The target is a DUF4406 domain-containing protein from Bacillota.

Target sequence: MKQKEWLNGSGYYDPTAYQALKKLNYLPIVYICSSFSGDEVVNAELARQYAHFALEKGTIPITPNLLFPHIMNDLDVEGRQHALRVKLILLGRCKELWVFGDNLSEGMRQEIQRAKHRNMMIRWFSEDCQEVTR

Starting binder sequence: DDEEDEEDDEELDELLGEEERERDIIFLILLIIASAQELMKSSSSSLAKIIAAIYLYAIVRILPEYYNQ

Modelled complex:
């Protein structure tokens, strides 16, 4: 994992686009897996916190479930199924799946199962962003 | 023991026409942009610039792999 020089914006790294891109090649793209069942506002804020946590750990976090409920409301049945397929394709392009929380929703279970089938590294965290063994 | 998931990804791309592939690419870009926007909203101005650069790079990394399937 790269040190804080990326996230803090200090002059520790070369700011040129070429040098910045070379450092970015080593940052894993990780999919943030968390529940959106229950209180939507609380779950959205938690997902944002998980993404910031992952960013601080030297990753590029992807949180499609922050946008996904809003997209789904504007789509018909066929469009919703297409959006779900694209989300799973995006998941498969990520290097790791980071799962937050103890209560796994059905959507989270589907994402976990997909990651297992693709042999992705799965890391497990509590709601307080403490890595756990699972 | 479901090896079809790997084949499902390749079959999905193969069954999708050029038009649906373009829709998939646009949707992938939107999902990545939405992730960046949510982080930028809760970040300082200087951190937001770094996040924007990181997510532009993520798009570049993801799209060739998806498009070239």
């Amino acid at each position: 994992m790269k040190q804080k020089e990326w996230l803090n914006g200090s002059g520790y790294y070369d700011p040129t686009a070429y040098q910045a891109l070379k450092k970015l090649n080593y940052l894993p793209i990780v999919y943030i897996c968390s529940s959106f069942s229950g209180d939507e506002v609380v779950n959205a804020e938690l997902a944002r916190q998980y993404a910031h946590f992952a960013l601080e750990k030297g990753t590029i976090p992807i949180t499609p479930n922050l946008l996904f409920p809003h997209i789904m409301n504007d789509l018909d049945v066929e469009g919703r199924q297409h959006a779900l397929r694209v989300k799973l394709i995006l998941l498969g392009r990520c290097k790791e799946l980071w799962v937050f929380g103890d209560n796994l929703s059905e959507g989270m279970r589907q994402e976990i199962q997909r990651a297992k089938h693709r042999n992705m590294m799965i890391r497990w965290f509590s709601e307080d962003c403490q890595e756990v063994t699972r | 023991d479901d090896e079809e998931d790997e084949e499902d990804d390749e079959e999905l791309d193969e069954l999708l026409g050029e038009e649906e592939r373009e829709r998939d690419i646009i949707f992938l870009i939107l999902l990545i942009i939405a992730s960046a926007q949510e982080l930028m909203k809760s970040s300082s101005s200087s951190l937001a610039k770094i996040i924007a650069a990181i997510y532009l790079y993520a798009i570049v990394r993801i799209l060739p792999e998806y498009y070239n399937q």

Every structure and every verdict on binding comes from a prediction of the interface, not from measurement.

The first round applies D2→L, S35→H, E65→W and Y66→L to the starting binder, the initial template, which has no reliable placement on the target. With these changes, predicted binding gets worse. The variant cannot be placed either, so no contacts explain the decline.

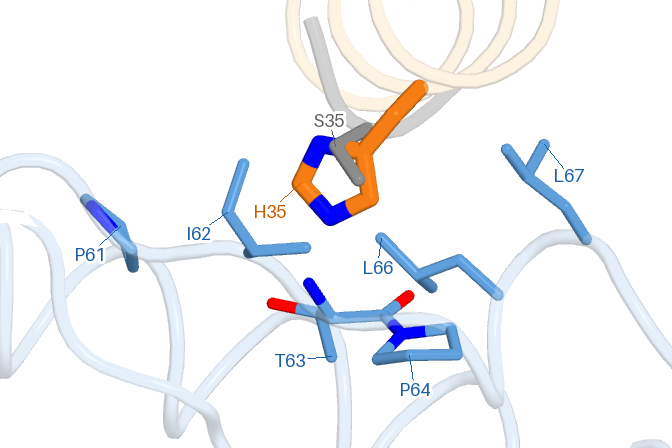
S35→H near target I62, T63 and L67, with the old side chain gray, the new one orange and target residues blue. Each close-up shows one of several predicted models, with close polar atoms joined by dashes; some don't hold up in repeat predictions, and the text doesn't count them.

Round two tries R23→A and I54→L on the same unplaced template. The complex is expected to form about as readily, and the template stays. Binder A23 grazes target H82 and L54 rests against target L24 and I60, without evident benefit.

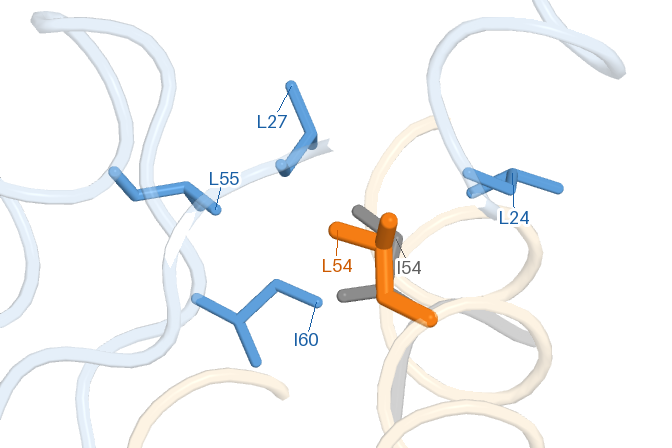
I54→L beside target L24 and I60.

Round three introduces A53→I and I54→A, again with no earlier contacts to go on. The predicted verdict is improvement, and the variant becomes the template. Binder I53 meets target L21 and L24, while A54 meets target L24 and I60. Moving bulk between these neighbours may suit this hydrophobic patch, though neither change is tested alone.

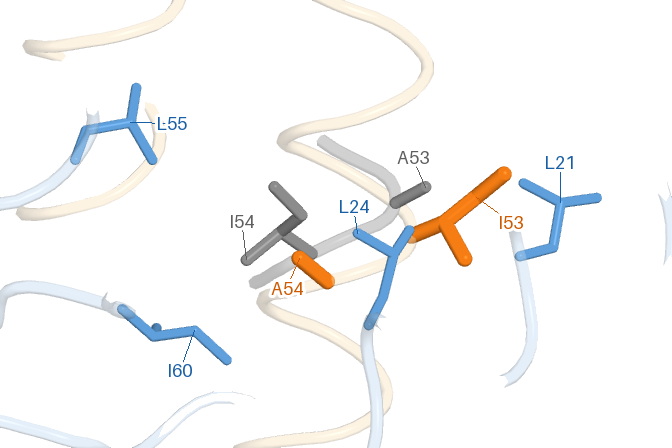
A53→I and I54→A with target L21, L24 and I60.

Round four makes S42→Y in the binder's first helix, where serine hydrogen-bonds to target H52. Computed binding is weaker, and the change is dropped. The binder's placement becomes uncertain, perhaps because the large ring cannot fit where the short serine reached the histidine.

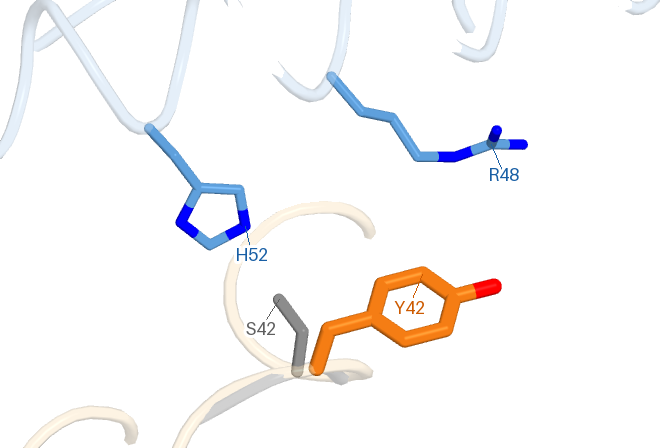
S42→Y near target R48 and H52.

In round five, I32→R replaces a residue lying against target I62 and L90, and A34→Y one touching target L67. The pair leaves a far weaker predicted binder, with no dependable pose. A charge and a bulky ring are both plausible misfits against these aliphatic side chains.

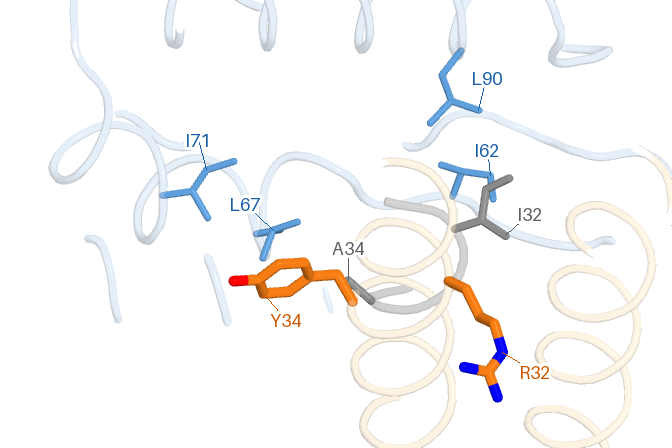
I32→R and A34→Y laid onto the template's pose, with target I62, L67, I71 and L90.

Round six tests R23→L, where arginine leans on target H82. The computed call is roughly flat, so the template stands. Leucine finds no lasting partner, and binder L31 loses target F68, suggesting that neither contact is essential in this pose.

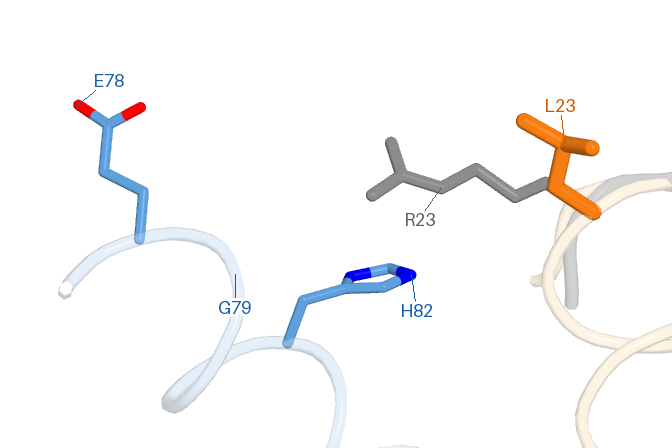
R23→L near target E78, G79 and H82.

Round seven combines L39→A, I50→E, I62→R and E65→S. In the template, L39 touches target A51, H52 and P61, I50 touches target L24, I62 touches target I29 and R93, and E65 also meets that arginine. Predicted binding gets much worse, and no reliable pose remains. Shrinking or charging three hydrophobic contact residues probably disrupts packing, but the blame cannot be divided.

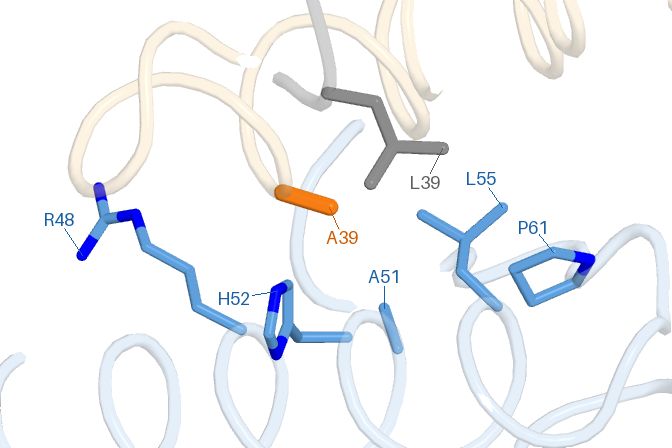
L39→A with target A51, H52 and P61.

Round eight pairs F27→K with E65→D. Binder F27 sits among target F68, I71, A83 and V86, and E65 lies against target R93. The complex is expected to form far less readily, and its arrangement becomes uncertain. Lysine would bring a charge into a hydrophobic pocket, while the shorter aspartate might not reach the arginine.

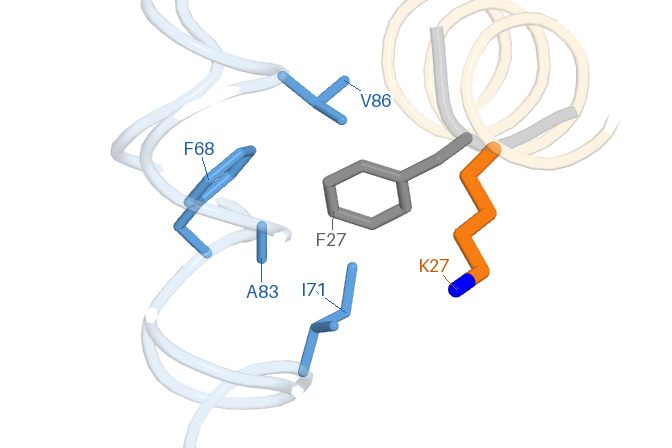
F27→K among target F68, I71, A83 and V86.

Round nine introduces R61→E and E65→Q. Binder R61 hydrogen-bonds to the backbone of target N25 and L27 and rests on target N25 and I29, while E65 contacts target R93. The predicted verdict is severe impairment, with no trustworthy placement. Glutamate cannot donate hydrogen bonds to backbone carbonyls as arginine does, and removing the charge beside target R93 may add to the cost.

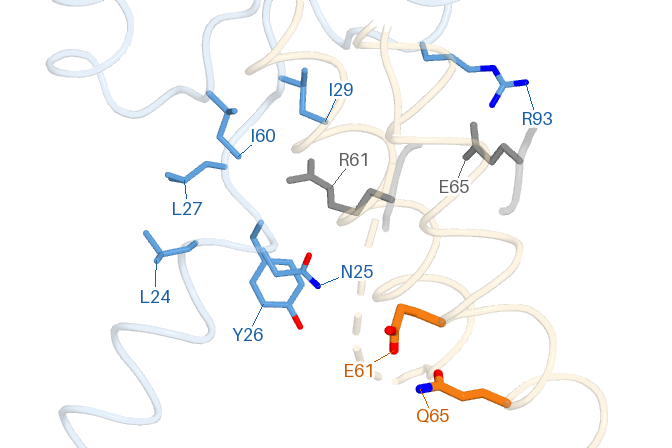
R61→E and E65→Q laid onto the template's pose, with target N25, L27, I29 and R93.

Round ten makes E20→Q, L39→M, I53→N and Y57→R. Binder E20 has no steady partner, L39 meets target A51, H52 and P61, I53 meets target L21 and L24, and Y57 meets target L24 and N25. Computed binding is essentially unaltered, and the template is retained. Binder Q20 brushes target R85, and M39 adds target L55 to leucine's contacts, whereas binder N53 and R57 disengage and I50 loses target L24. Either gains offset losses, or the lost contacts matter little.

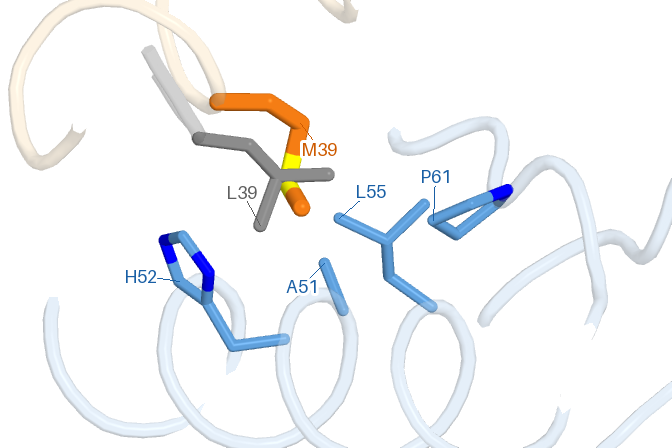
L39→M with target A51, H52, L55 and P61.

Round eleven brings M40→R, at a position without steady contact, and Y55→N, where tyrosine lies on target I60 and P61 and hydrogen-bonds to the latter's backbone. The pair yields a far stronger predicted binder, which becomes the template. The pose shifts: N55 nestles against target I62 and L67 and hydrogen-bonds to both the backbone and side chain of target T63. Binder E20 and D24 reach target R85, and D24 gains a backbone hydrogen bond with target H82, although it leaves target V86 and binder L31 leaves target P64 and L90. Since R40 also lacks a partner, the compact amide is the likelier cause, but it is not isolated.

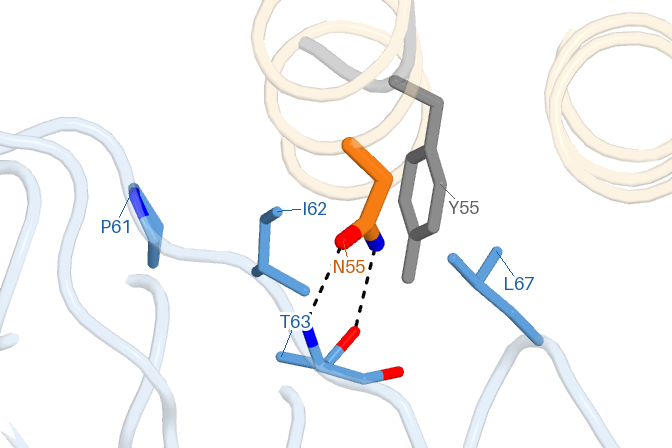
Y55→N with target I62, T63 and L67, the old binder laid onto the new pose.

Round twelve tries I50→V and N55→V, where isoleucine grazes target L55 and asparagine bonds to target T63 beside I62 and L67. The computed call is sharply down, and the binder can no longer be placed reliably. Valine's side chain cannot hydrogen-bond, which supports a polar role for binder position 55, though I50→V may contribute.

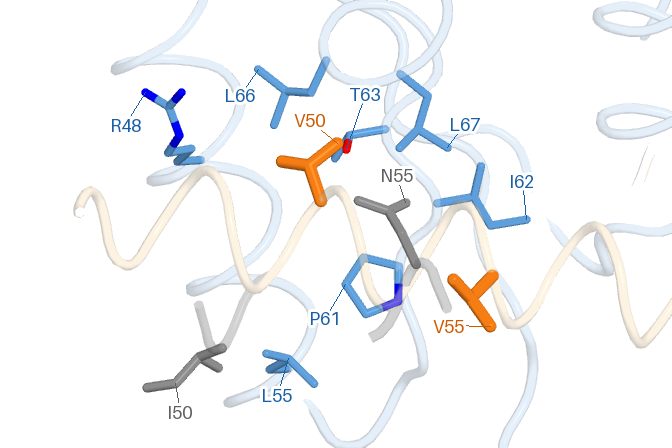
N55→V and I50→V laid onto the template's pose, with target L55, I62, T63 and L67.

Round thirteen combines R23→I, L30→I, L31→F and Y66→F. Binder R23 forms a salt bridge with target E78 and leans on target H82, L30 grazes target I71, L31 touches target L67, F68 and I71, and Y66 touches target I89. Modelled binding gets much worse. The salt bridge disappears and F31 trades target I71 for P64, while the other contacts at these positions persist. Elsewhere, binder D24, A34 and I51 lose contacts with target H82, H70 and H52, respectively. The lost charge pair or a wedging phenyl ring could be responsible.

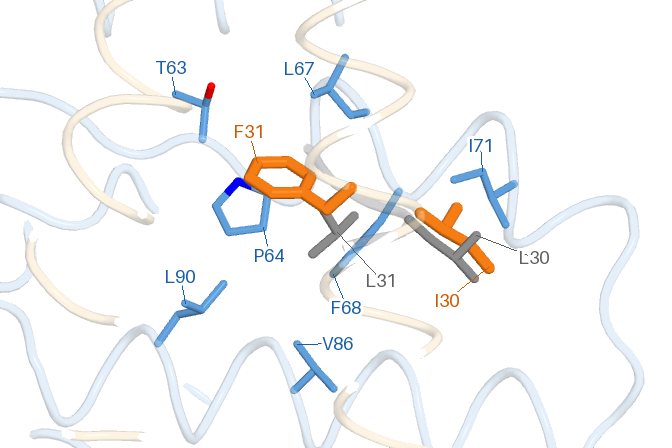
L31→F and L30→I with target P64, L67, F68 and I71.

Round fourteen tests L31→A alone, trimming the leucine that meets target L67, F68 and I71. The complex is expected to form less readily. Alanine keeps the first two contacts but misses I71. Binder L30 and I59 settle against target I71 and L67, respectively, while D24 loses target R85 and A34 loses target H70. Leucine seems the best-sized of the residues tried here.

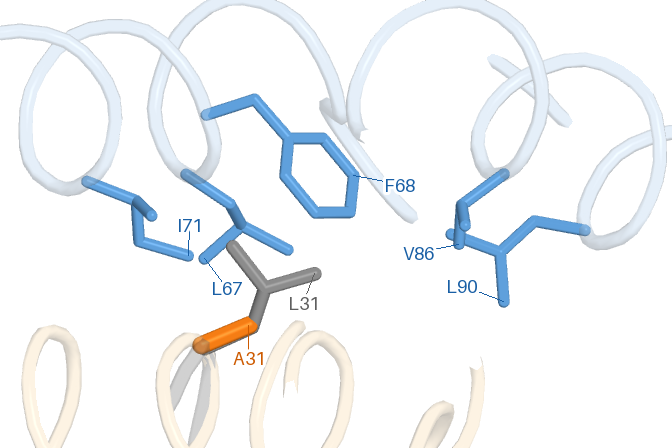
L31→A with target L67, F68 and I71.

Round fifteen introduces P64→R in the binder's second helix, where proline has no steady target contact. The predicted verdict is improvement, and the change enters the template. Arginine has no lasting partner either, so contacts do not explain the gain. Removing a proline may stabilize the helix that carries binder R61, I62 and E65.

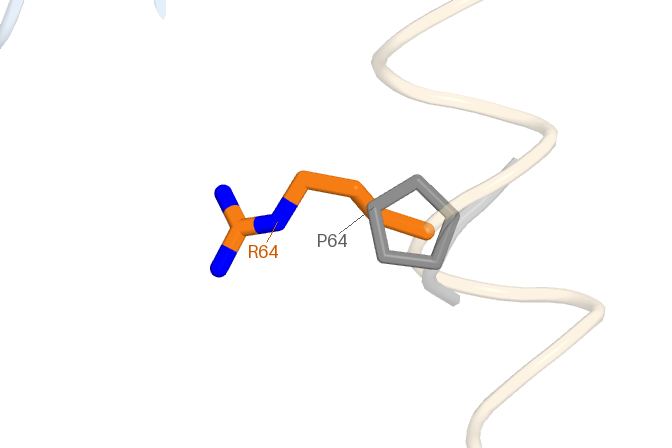
P64→R, with no target residue near enough to be drawn.

Round sixteen makes E10→P, F27→Y, L47→I and L56→Y. Binder E10 and L56 lack steady contacts, F27 lies among target L75, G79, H82, A83 and V86, and L47 touches target R48 and H52. Computed binding is tighter, and all four changes are kept. Binder Y27 retains most of the ring's packing and hydrogen-bonds to the backbone of target G79, I47 keeps only target H52, and P10 and Y56 remain unengaged. Binder A34 gains target L67, Q37 hydrogen-bonds to target H70, and E38 forms a salt bridge with target R48, which binder I51 leaves. The added hydroxyl at position 27 plausibly helps, but no single change can take the credit.

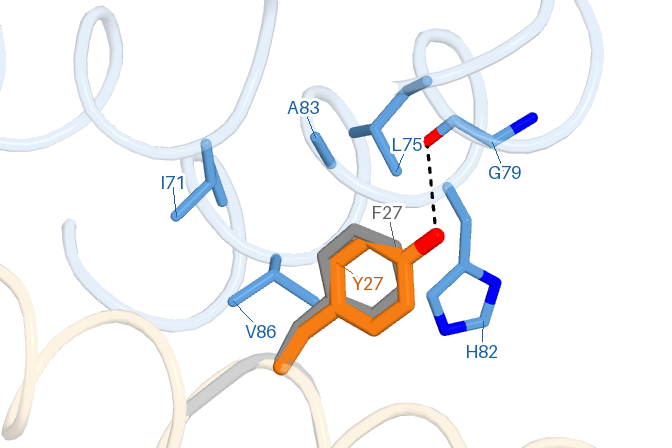
F27→Y among target L75, G79, H82, A83 and V86.

This variant is the best overall, predicted to bind far better than the start: DDEEDEEDDPELDELLGEEERERDIIYLILLIIASAQELRKSSSSSIAKIIAIANYYAIVRILREYYNQ

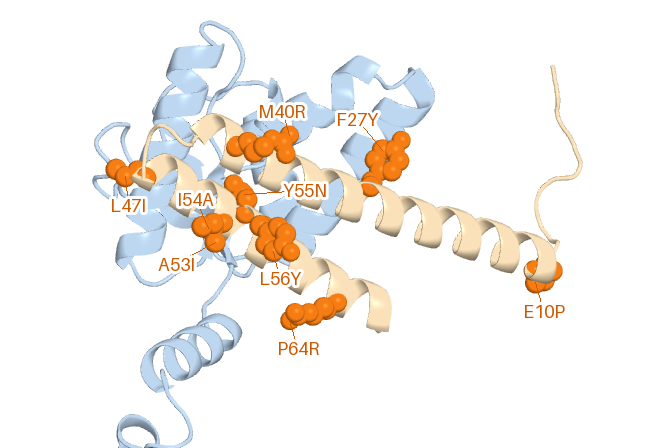
The whole final complex, target pale blue and binder pale orange, with side chains that differ from the start as orange spheres.

The predictions favor two helices presenting a hydrophobic face with precisely placed polar groups. On the binder's first helix, they favor an aromatic at 27, leucine at 28 against target V86 and L90, leucine at 31 against target L67, F68 and I71, and a small residue at 34. Around these, binder E20 and D24 pair with target R85, R23 with target E78, and E38 with target R48. On the second helix, they favor asparagine at 55 for target T63, arginine at 61 for the target backbone at L24 and L27, and glutamate at 65 for target R93. Alanines at 54 and 58 and isoleucines at 59 and 62 cover target I29, P61, I62 and L90, while binder Y57 hydrogen-bonds to target L24 and N25.

Single changes argue against alanine at binder position 31, proline at 64 and, in the earlier pose, tyrosine at 42. Less certainly, because the changes came in groups, the predictions also disfavor charges at the hydrophobic binder positions 27, 32 and 62, large rings at 31 or 34, and the loss of hydrogen-bond donors at 55 or 61.